Replacements in a nanobody modelled against Protein RADIALIS-like 4

Target, Protein RADIALIS-like 4 from Mesangiospermae: MASSSMSTSSWTAREDKQFEMALAKFDKDTPDRWQKIARAVGGKSTEEVKRHYELLLRDVNDIESGRYPQPRYRNTN

Starting nanobody (residues numbered sequentially along the chain): QVQLQESGGGLVQAGGSLRLSCAASGNIFSNRLMGWYRQAPGKEREFVAAILTDGDAFYADSVKGRFTISRDNAKNTVYLQMNSLKPEDTAVYYCASGLGRYWGQGTQVTVSS

Here is the predicted structure of the unmutated complex.
């Protein structure tokens, strides 16, 4: 199995979609927030969802710099 | 710089309708989920509705069947159509995006019995 950091994120378009939906629903910084989000996504640990959030926040910060990475679930051909 | 601005709030009698709008500056609208939240006095903010970039929408159970979220990508605007309003819908309604990073100032909705 390849260990490439970019191509092996292990997040499918469906998982990214579920992740963003869960983030919207579980919006408060409670002790169990990340457990709830991980449960909603399925197949990801609490640590994996927290890391994914930090990476996606970098994408959001890029909006202020004029770069606008698309979420993978957009699938607009 | 990203900004979100809500409008359309007001006073309405129970059973009535209101349509909220949220105008977004920049490309945050096209690239991320847009959501509506609300907070009544003395209560925690709660999720109301959200719409993904592909147009899929989802709702809190308390508003399903009564509220409809939609988006107009050409105008960078998301809407919340609120029908069959109840006094318990009274709250300040906030638009949010950017994984919770950007929030509007809120618009007051008051539903009188």
């Amino acid at each position: 199995m390849a260990s490439s950091s970019m191509s092996t994120s292990s997040w499918t378009a469906r998982e990214d979609k579920q992740f963003e939906m869960a983030l919207a629903k579980f919006d408060k910084d409670t002790p169990d927030r990340w457990q709830k989000i991980a449960r909603a996504v399925g197949g990801k640990s609490t640590e994996e969802v927290k890391r994914h959030y930090e990476l996606l926040l970098r994408d959001v910060n890029d909006i202020e710099s004029g770069r606008y990475p698309q979420p993978r679930y957009r699938n607009t051909n | 710089q990203v900004q979100l601005q809500e409008s359309g709030g007001g006073l309405v009698q129970a059973g009535g309708s209101l349509r909220l709008s949220c105008a977004a500056s920049g490309n945050i609208f096209s690239n991320r989920l847009m959501g509506w939240y609300r907070q009544a006095p003395g209560k925690e903010r709660e999720f109301v509705a959200a719409i993904l970039t592909d147009g899929d929408a989802f709702y809190a159970d308390s508003v399903k069947g009564r509220f409809t979220i939609s988006r107009d990508n050409a105008k960078n605007t998301v809407y919340l159509q609120m029908n069959s309003l109840k006094p318990e819908d009274t709250a300040v309604y906030y638009c949010a995006s950017g994984l919770g990073r950007y929030w509007g100032q809120g618009t007051q909705v008051t539903v009188s019995s």

All structures and binding effects described here were computed predictions, not measurements.

1. With the starting nanobody as the template, the L33Y/D56N/F58W variant was predicted to bind much more weakly. In the template, CDR1 Leu33 lay against target Glu20 and Ala24, CDR2 Asp56 paired with target Lys17, and CDR2 Phe58 covered target Met21, Ala24 and Lys25. The variant had no reliable binding geometry. Larger rings and a lost charge may both have disturbed the fit to this helix.

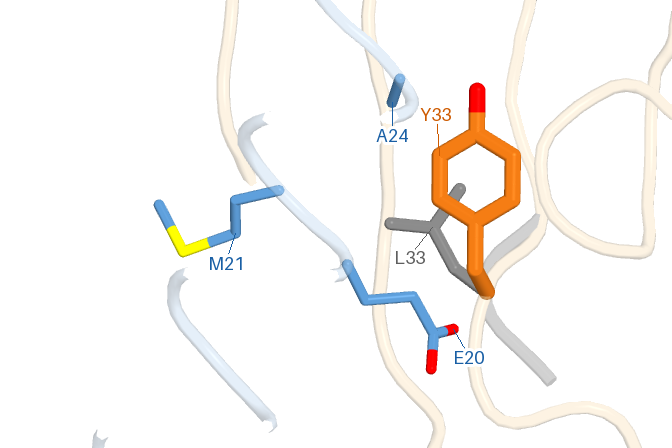
L33Y overlaid on the template's pose near target Glu20, Met21 and Ala24, with the old side chain gray, the new one orange and target residues blue. Throughout, dashed lines are the polar contacts of just the one model drawn; the text counts only contacts that most of the models share.

2. For L52I/D56Y/F58L, the prediction was far poorer binding. Template Leu52, in CDR2, had touched target Lys17, Met21 and Tyr73. The replacements reshaped that side chain, removed the charge facing Lys17 and took away the ring beside Met21. The variant could not be placed with confidence, leaving their separate effects unknown.

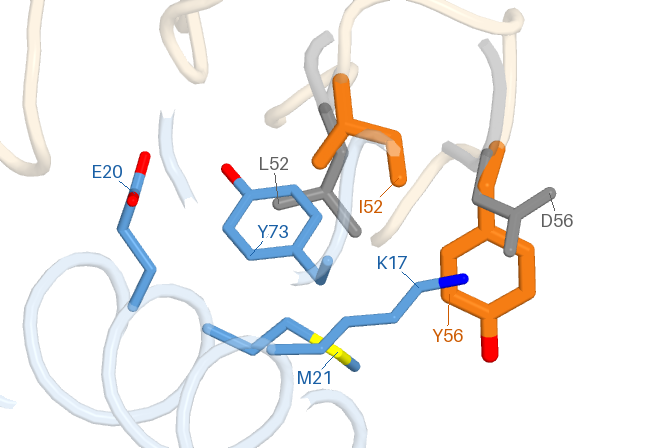
D56Y and L52I overlaid on the template's pose, with target Lys17, Glu20, Met21 and Tyr73.

3. D56T/L99F was predicted to destabilize the complex greatly. Template Leu99, in CDR3, sat against a hydrophobic patch formed by target Leu23, Leu56 and Val60. Phenylalanine may have been too bulky there, but threonine also removed the charge needed to pair with target Lys17, and no dependable pose emerged.

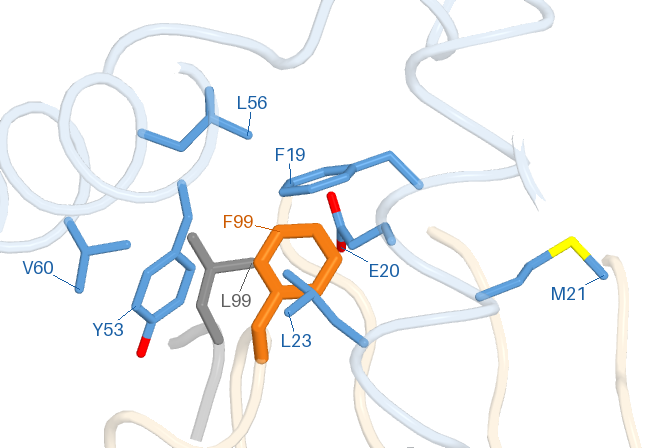
L99F overlaid on the template's pose, with target residues including Leu23, Leu56 and Val60.

4. All told, the CDR1 variant I28V/S30E/N31E was expected to bind much more weakly. Template Ile28 had touched target Ile63, the Ser30 backbone had hydrogen-bonded to target Arg74, and Asn31 to target Gln70. The new arrangement was uncertain. The added carboxylates might have been repelled by acidic target residues such as Asp59.

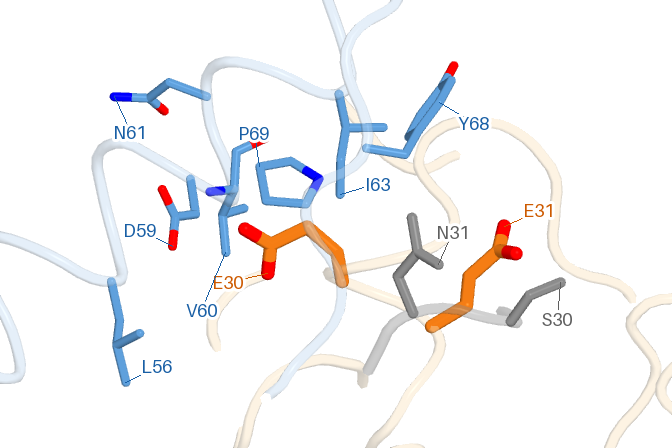
N31E and S30E overlaid on the template's pose, with target residues including Asp59, Val60 and Ile63.

5. With L99F/R101N, modelled binding was far worse. Template Arg101, in CDR3, had rested on target Val60, hydrogen-bonded to target Asn61 and formed a salt bridge with target Glu64. Asparagine offered neither that charge nor much nonpolar surface, while phenylalanine again enlarged binder position 99. No convincing pose was found to separate these effects.

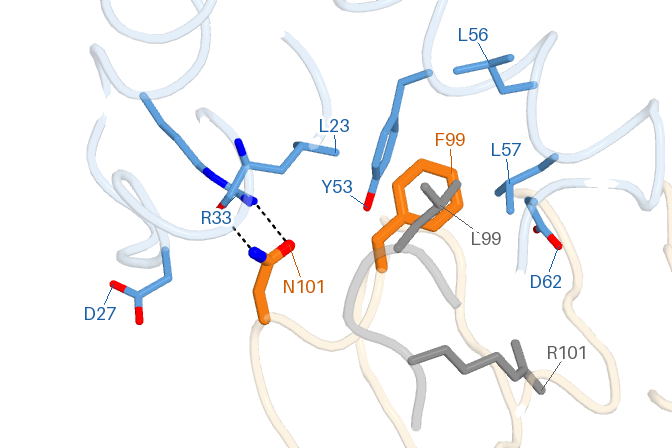
L99F and R101N, with target residues including Leu23, Tyr53, Leu56 and Leu57.

6. The computed outcome of L52T/D54E/F58N was a strongly destabilized complex. Template Asp54, in CDR2, had formed another salt bridge with target Lys17. Glutamate kept the charge on a longer arm, while the other replacements put small polar groups where hydrophobic ones had flanked target Met21. Lost packing was a plausible cause, though the pose was unresolved.

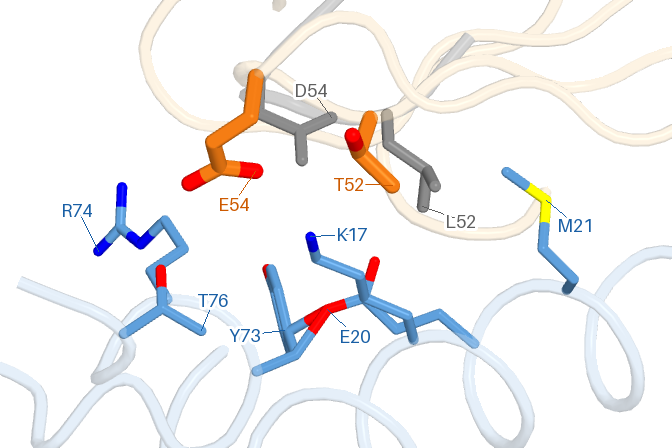
L52T and D54E, with target residues including Lys17, Glu20, Met21 and Tyr73.

7. On its own, D54G was predicted to weaken binding greatly. It removed the binder side chain that had paired with target Lys17 and left no trustworthy pose. Glycine also frees the backbone, so the cost could have come from a looser CDR2 as well as from the lost charge.

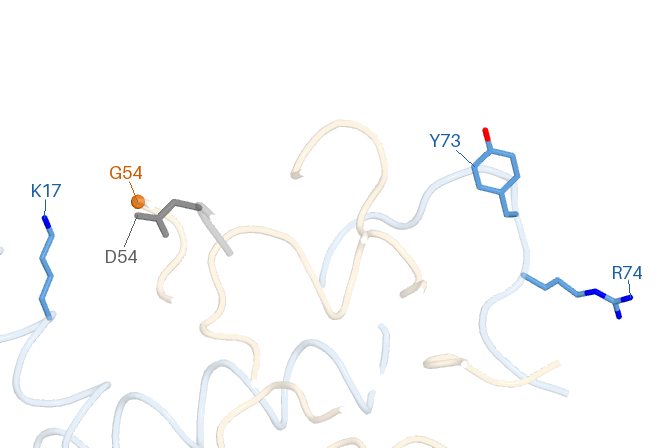
D54G, with target Lys17, Tyr73 and Arg74.

8. For L52I/D54L, predicted binding was about the same, and the template was retained. The pose shifted: binder Ile52 met target Glu20 in place of the leucine's former partners, and Leu54 had no lasting contact. CDR1 gave up contacts at Asn27, Ile28 and Asn31, while Phe29 reached target Ile63 and Ser30 reached target Glu64. The Asp54 salt bridge was thus dispensable in this setting, perhaps offset by the new contacts.

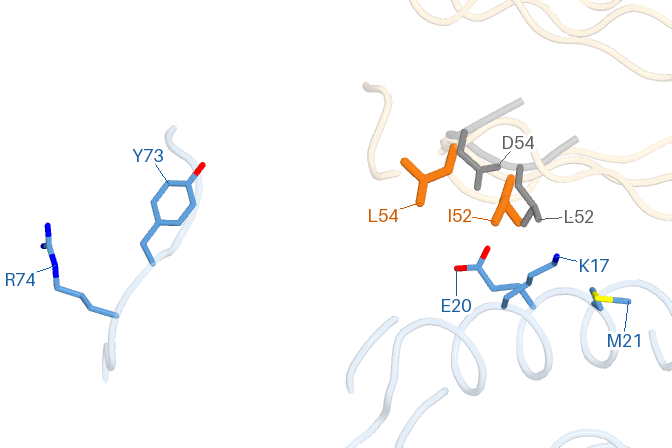
L52I and D54L, with target residues including Lys17, Glu20, Met21 and Tyr73.

9. N27M/D56W destabilized the modelled complex. Template Asn27, in CDR1, had lain against target Tyr68, and Asp56 against target Lys17. Both gave way to larger nonpolar side chains, and the variant could not be positioned reliably. The missing salt bridge was one possible explanation.

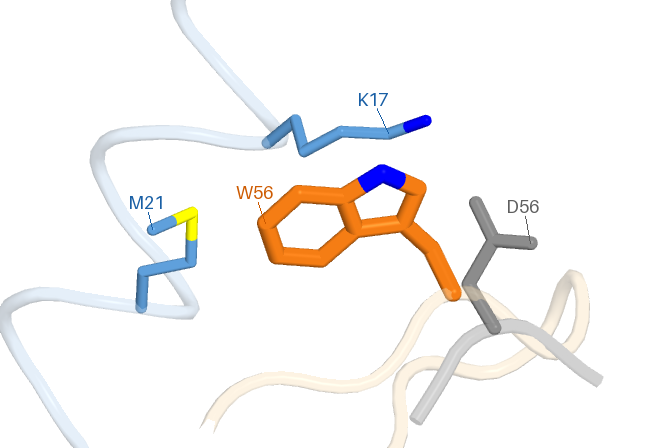
D56W, with target Lys17 and Met21.

10. Overall, L52F/D54W/L99F was predicted to bind much more weakly. Aromatic rings replaced the binder's leucines facing target Met21 and Leu23, and its aspartate facing target Lys17. Their combined bulk may have been excessive, but without a credible pose no single ring could be blamed.

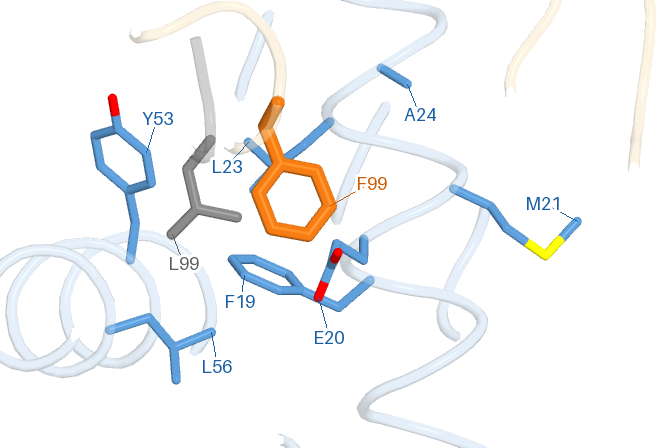
L99F overlaid on the template's pose, with target residues including Leu23, Tyr53 and Leu56.

11. The prediction for R32N/D56N/R101I was far poorer binding. Template Arg32, in CDR1, had formed salt bridges with target Glu20 and Asp59. The variant neutralized it along with the binder's partners for target Lys17 and Glu64. Losing so much charge pairing at once may explain why no well-defined complex was obtained.

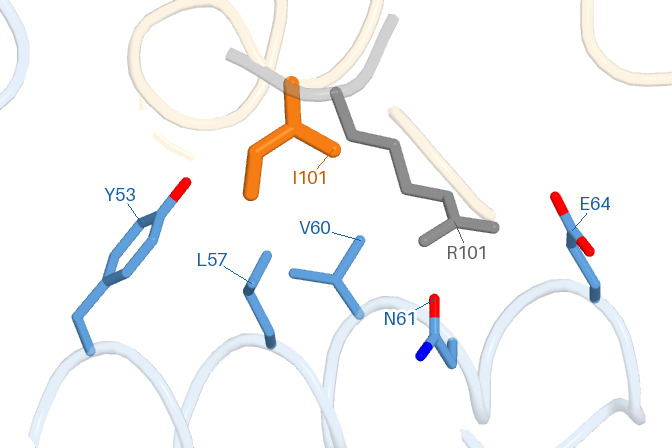
R101I overlaid on the template's pose, with target residues including Leu57, Val60, Asn61 and Glu64.

12. N27H/R101E was computed to destabilize the complex severely. Histidine altered the binder residue beside target Tyr68, and glutamate reversed the charge facing target Glu64. Repulsion between the carboxylates was a reasonable inference, although the pose was too uncertain to show it.

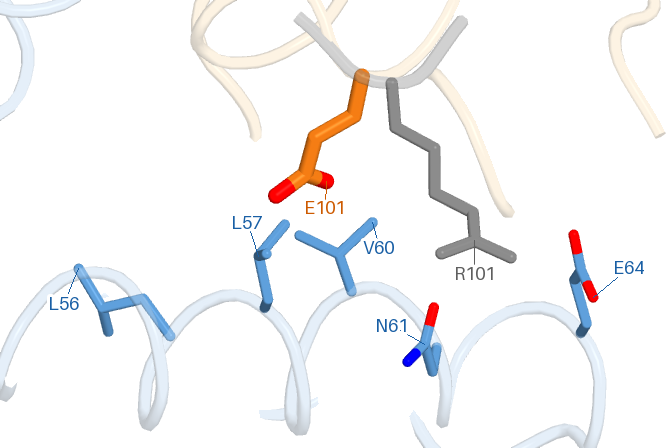
R101E overlaid on the template's pose, with target residues including Val60, Asn61 and Glu64.

13. The S30G/D56T variant was expected to bind more weakly. Template Ser30 had bonded to target Arg74 through its backbone, which glycine retained but made more flexible. Threonine could not reproduce the salt bridge to target Lys17. Either change might have contributed, and the binding geometry remained undetermined.

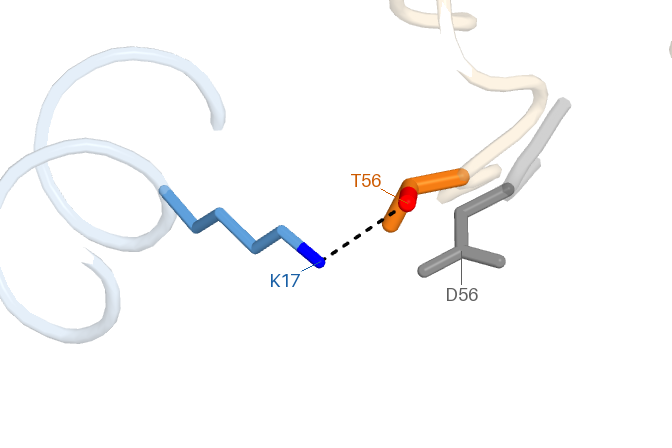
D56T, with target Lys17.

14. For S30R/T53I/R101L, the prediction was better binding. Binder Leu101 gave up the arginine's contacts with target Val60, Asn61 and Glu64 and settled against target Leu57. In CDR2, Ile53 packed against target Tyr73 and Arg74, which threonine had only grazed, whereas Arg30 lost the backbone bond to Arg74. Nearby, binder Val2, Asn27 and Ile28 took up contacts with target Glu64, Ile63 and Val60, respectively, as earlier CDR1 contacts lapsed. Added nonpolar packing may have outweighed the lost polar bonds, though no replacement was isolated. This variant became the template.

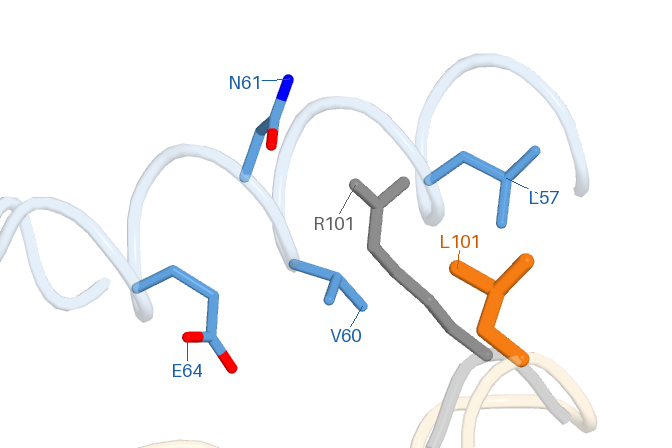
R101L, with target Leu57, Val60, Asn61 and Glu64.

15. L52F/F58T was predicted to stabilize the complex. Binder Phe52 kept target Lys17 and Met21 as neighbors and exchanged Tyr73 for Glu20, while the smaller Thr58 kept Met21 but released Ala24 and Lys25. The pose shifted, bringing binder Leu33 onto Met21 and undoing the recent contacts of Val2, Asn27 and Ile28. Enlarging one side chain while trimming the other may have seated the helix better, since each position had also been changed in unfavorable combinations. Both replacements were carried forward.

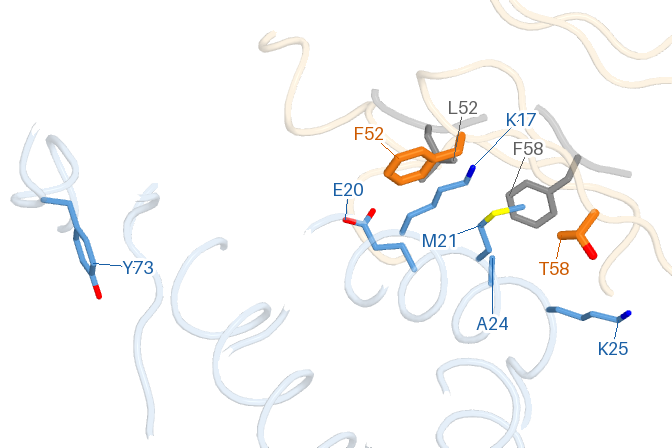
L52F and F58T, with target residues including Lys17, Glu20, Met21 and Ala24.

16. The R30S variant, which restored the original serine, was predicted to bind more strongly. Binder Arg30 had scarcely reached target Glu64, whereas serine lay against it and formed a hydrogen bond. Binder Gln1 and Val2 also engaged Glu64 and Asn27 regained target Ile63, although CDR3 Tyr102 lost its hydrogen bond to Glu64. A short hydroxyl side chain apparently allowed a closer fit than a long cationic one, despite the acidic partner. This variant became the template.

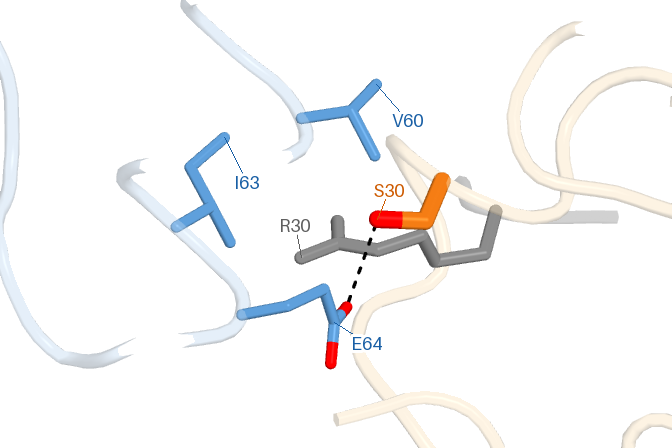
R30S, with target Val60, Ile63 and Glu64.

17. With F29R/S30G in CDR1, modelled binding was worse. Template Phe29 had covered target Asp59, Val60 and Ile63; arginine instead formed a salt bridge with target Glu20. Gly30 lacked the serine's hold on target Glu64, and binder Asn27 lost its contacts with Ile63 and Glu64, though Tyr102 recovered its hydrogen bond. The new polar bonds apparently did not repay these losses, and the template was kept.

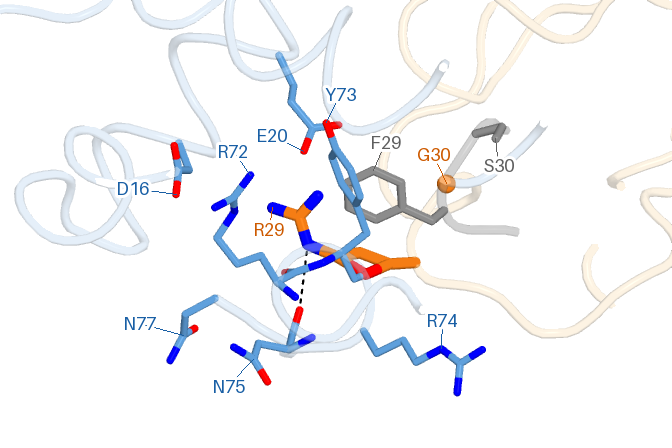
F29R and S30G, with target residues including Asp16, Glu20 and Arg74.

18. The predicted outcome of G98S/L101I, in CDR3, was a less stable complex. Binder Ile101 touched target Leu57 and Val60, as leucine had by this stage, and position 98 stayed marginal, brushing target Glu20 instead of those residues. These local contacts did not explain the decline. Binder Gln1, Val2 and Asn27 lost contacts with target Glu64 and Ile63, possibly through a change in loop shape. The template was unchanged.

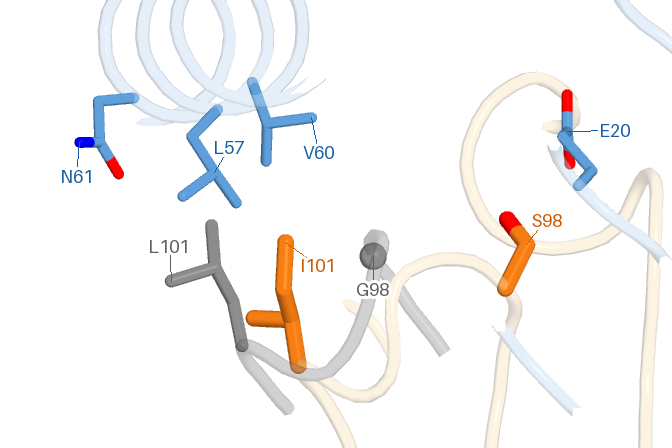
L101I and G98S, with target Glu20, Leu57, Val60 and Asn61.

The best design was variant 16, which differed from the start by L52F/T53I/F58T/R101L. It had a confidently modelled interface and was predicted to bind far better than the starting nanobody.

Final sequence: QVQLQESGGGLVQAGGSLRLSCAASGNIFSNRLMGWYRQAPGKEREFVAAIFIDGDATYADSVKGRFTISRDNAKNTVYLQMNSLKPEDTAVYYCASGLGLYWGQGTQVTVSS

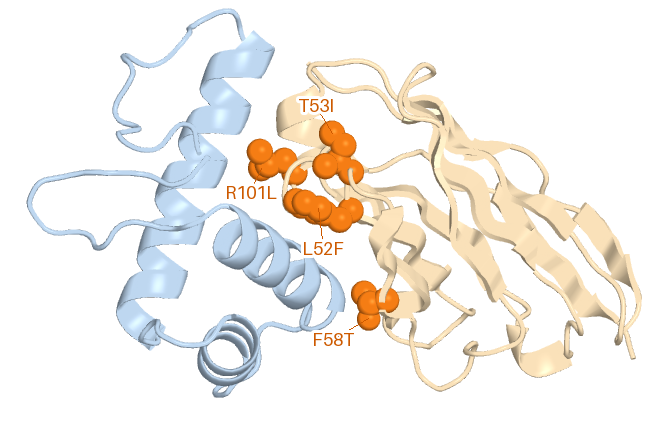
The whole final complex, with the target pale blue, the binder pale orange and side chains that differ from the start as orange spheres.

The predictions favored a binder that covered two target helices with fitted nonpolar side chains, bordered by polar contacts. On one helix, binder Phe52, Leu33 and the small Thr58 surrounded target Met21, with Asp54 and Asp56 paired to target Lys17 and Arg32 to target Glu20. Framework Phe47, Tyr37 and Arg45, never varied, met target Ala24, Lys25 and the loop residues Asp27 and Lys28. On the other helix, target Leu56, Leu57, Val60 and Ile63 were best matched by leucines at binder positions 99 and 101, aromatic Phe29 and Tyr102, while the short Ser30 hydrogen-bonded to target Glu64. Binder Ile53 had no clear contact in the final model, so its contribution was uncertain.

The clearest changes to avoid, each supported by a single-replacement comparison, were glycine at binder position 54 and arginine at position 30. The predictions also disfavored every variant that lost Asp56, carried Phe99 or Gly30, or placed asparagine, glutamate or isoleucine at position 101, although these always accompanied other replacements. Salt bridges alone were a poor guide: predicted binding improved in one variant that gave one up and declined in another that gained one at the expense of packing.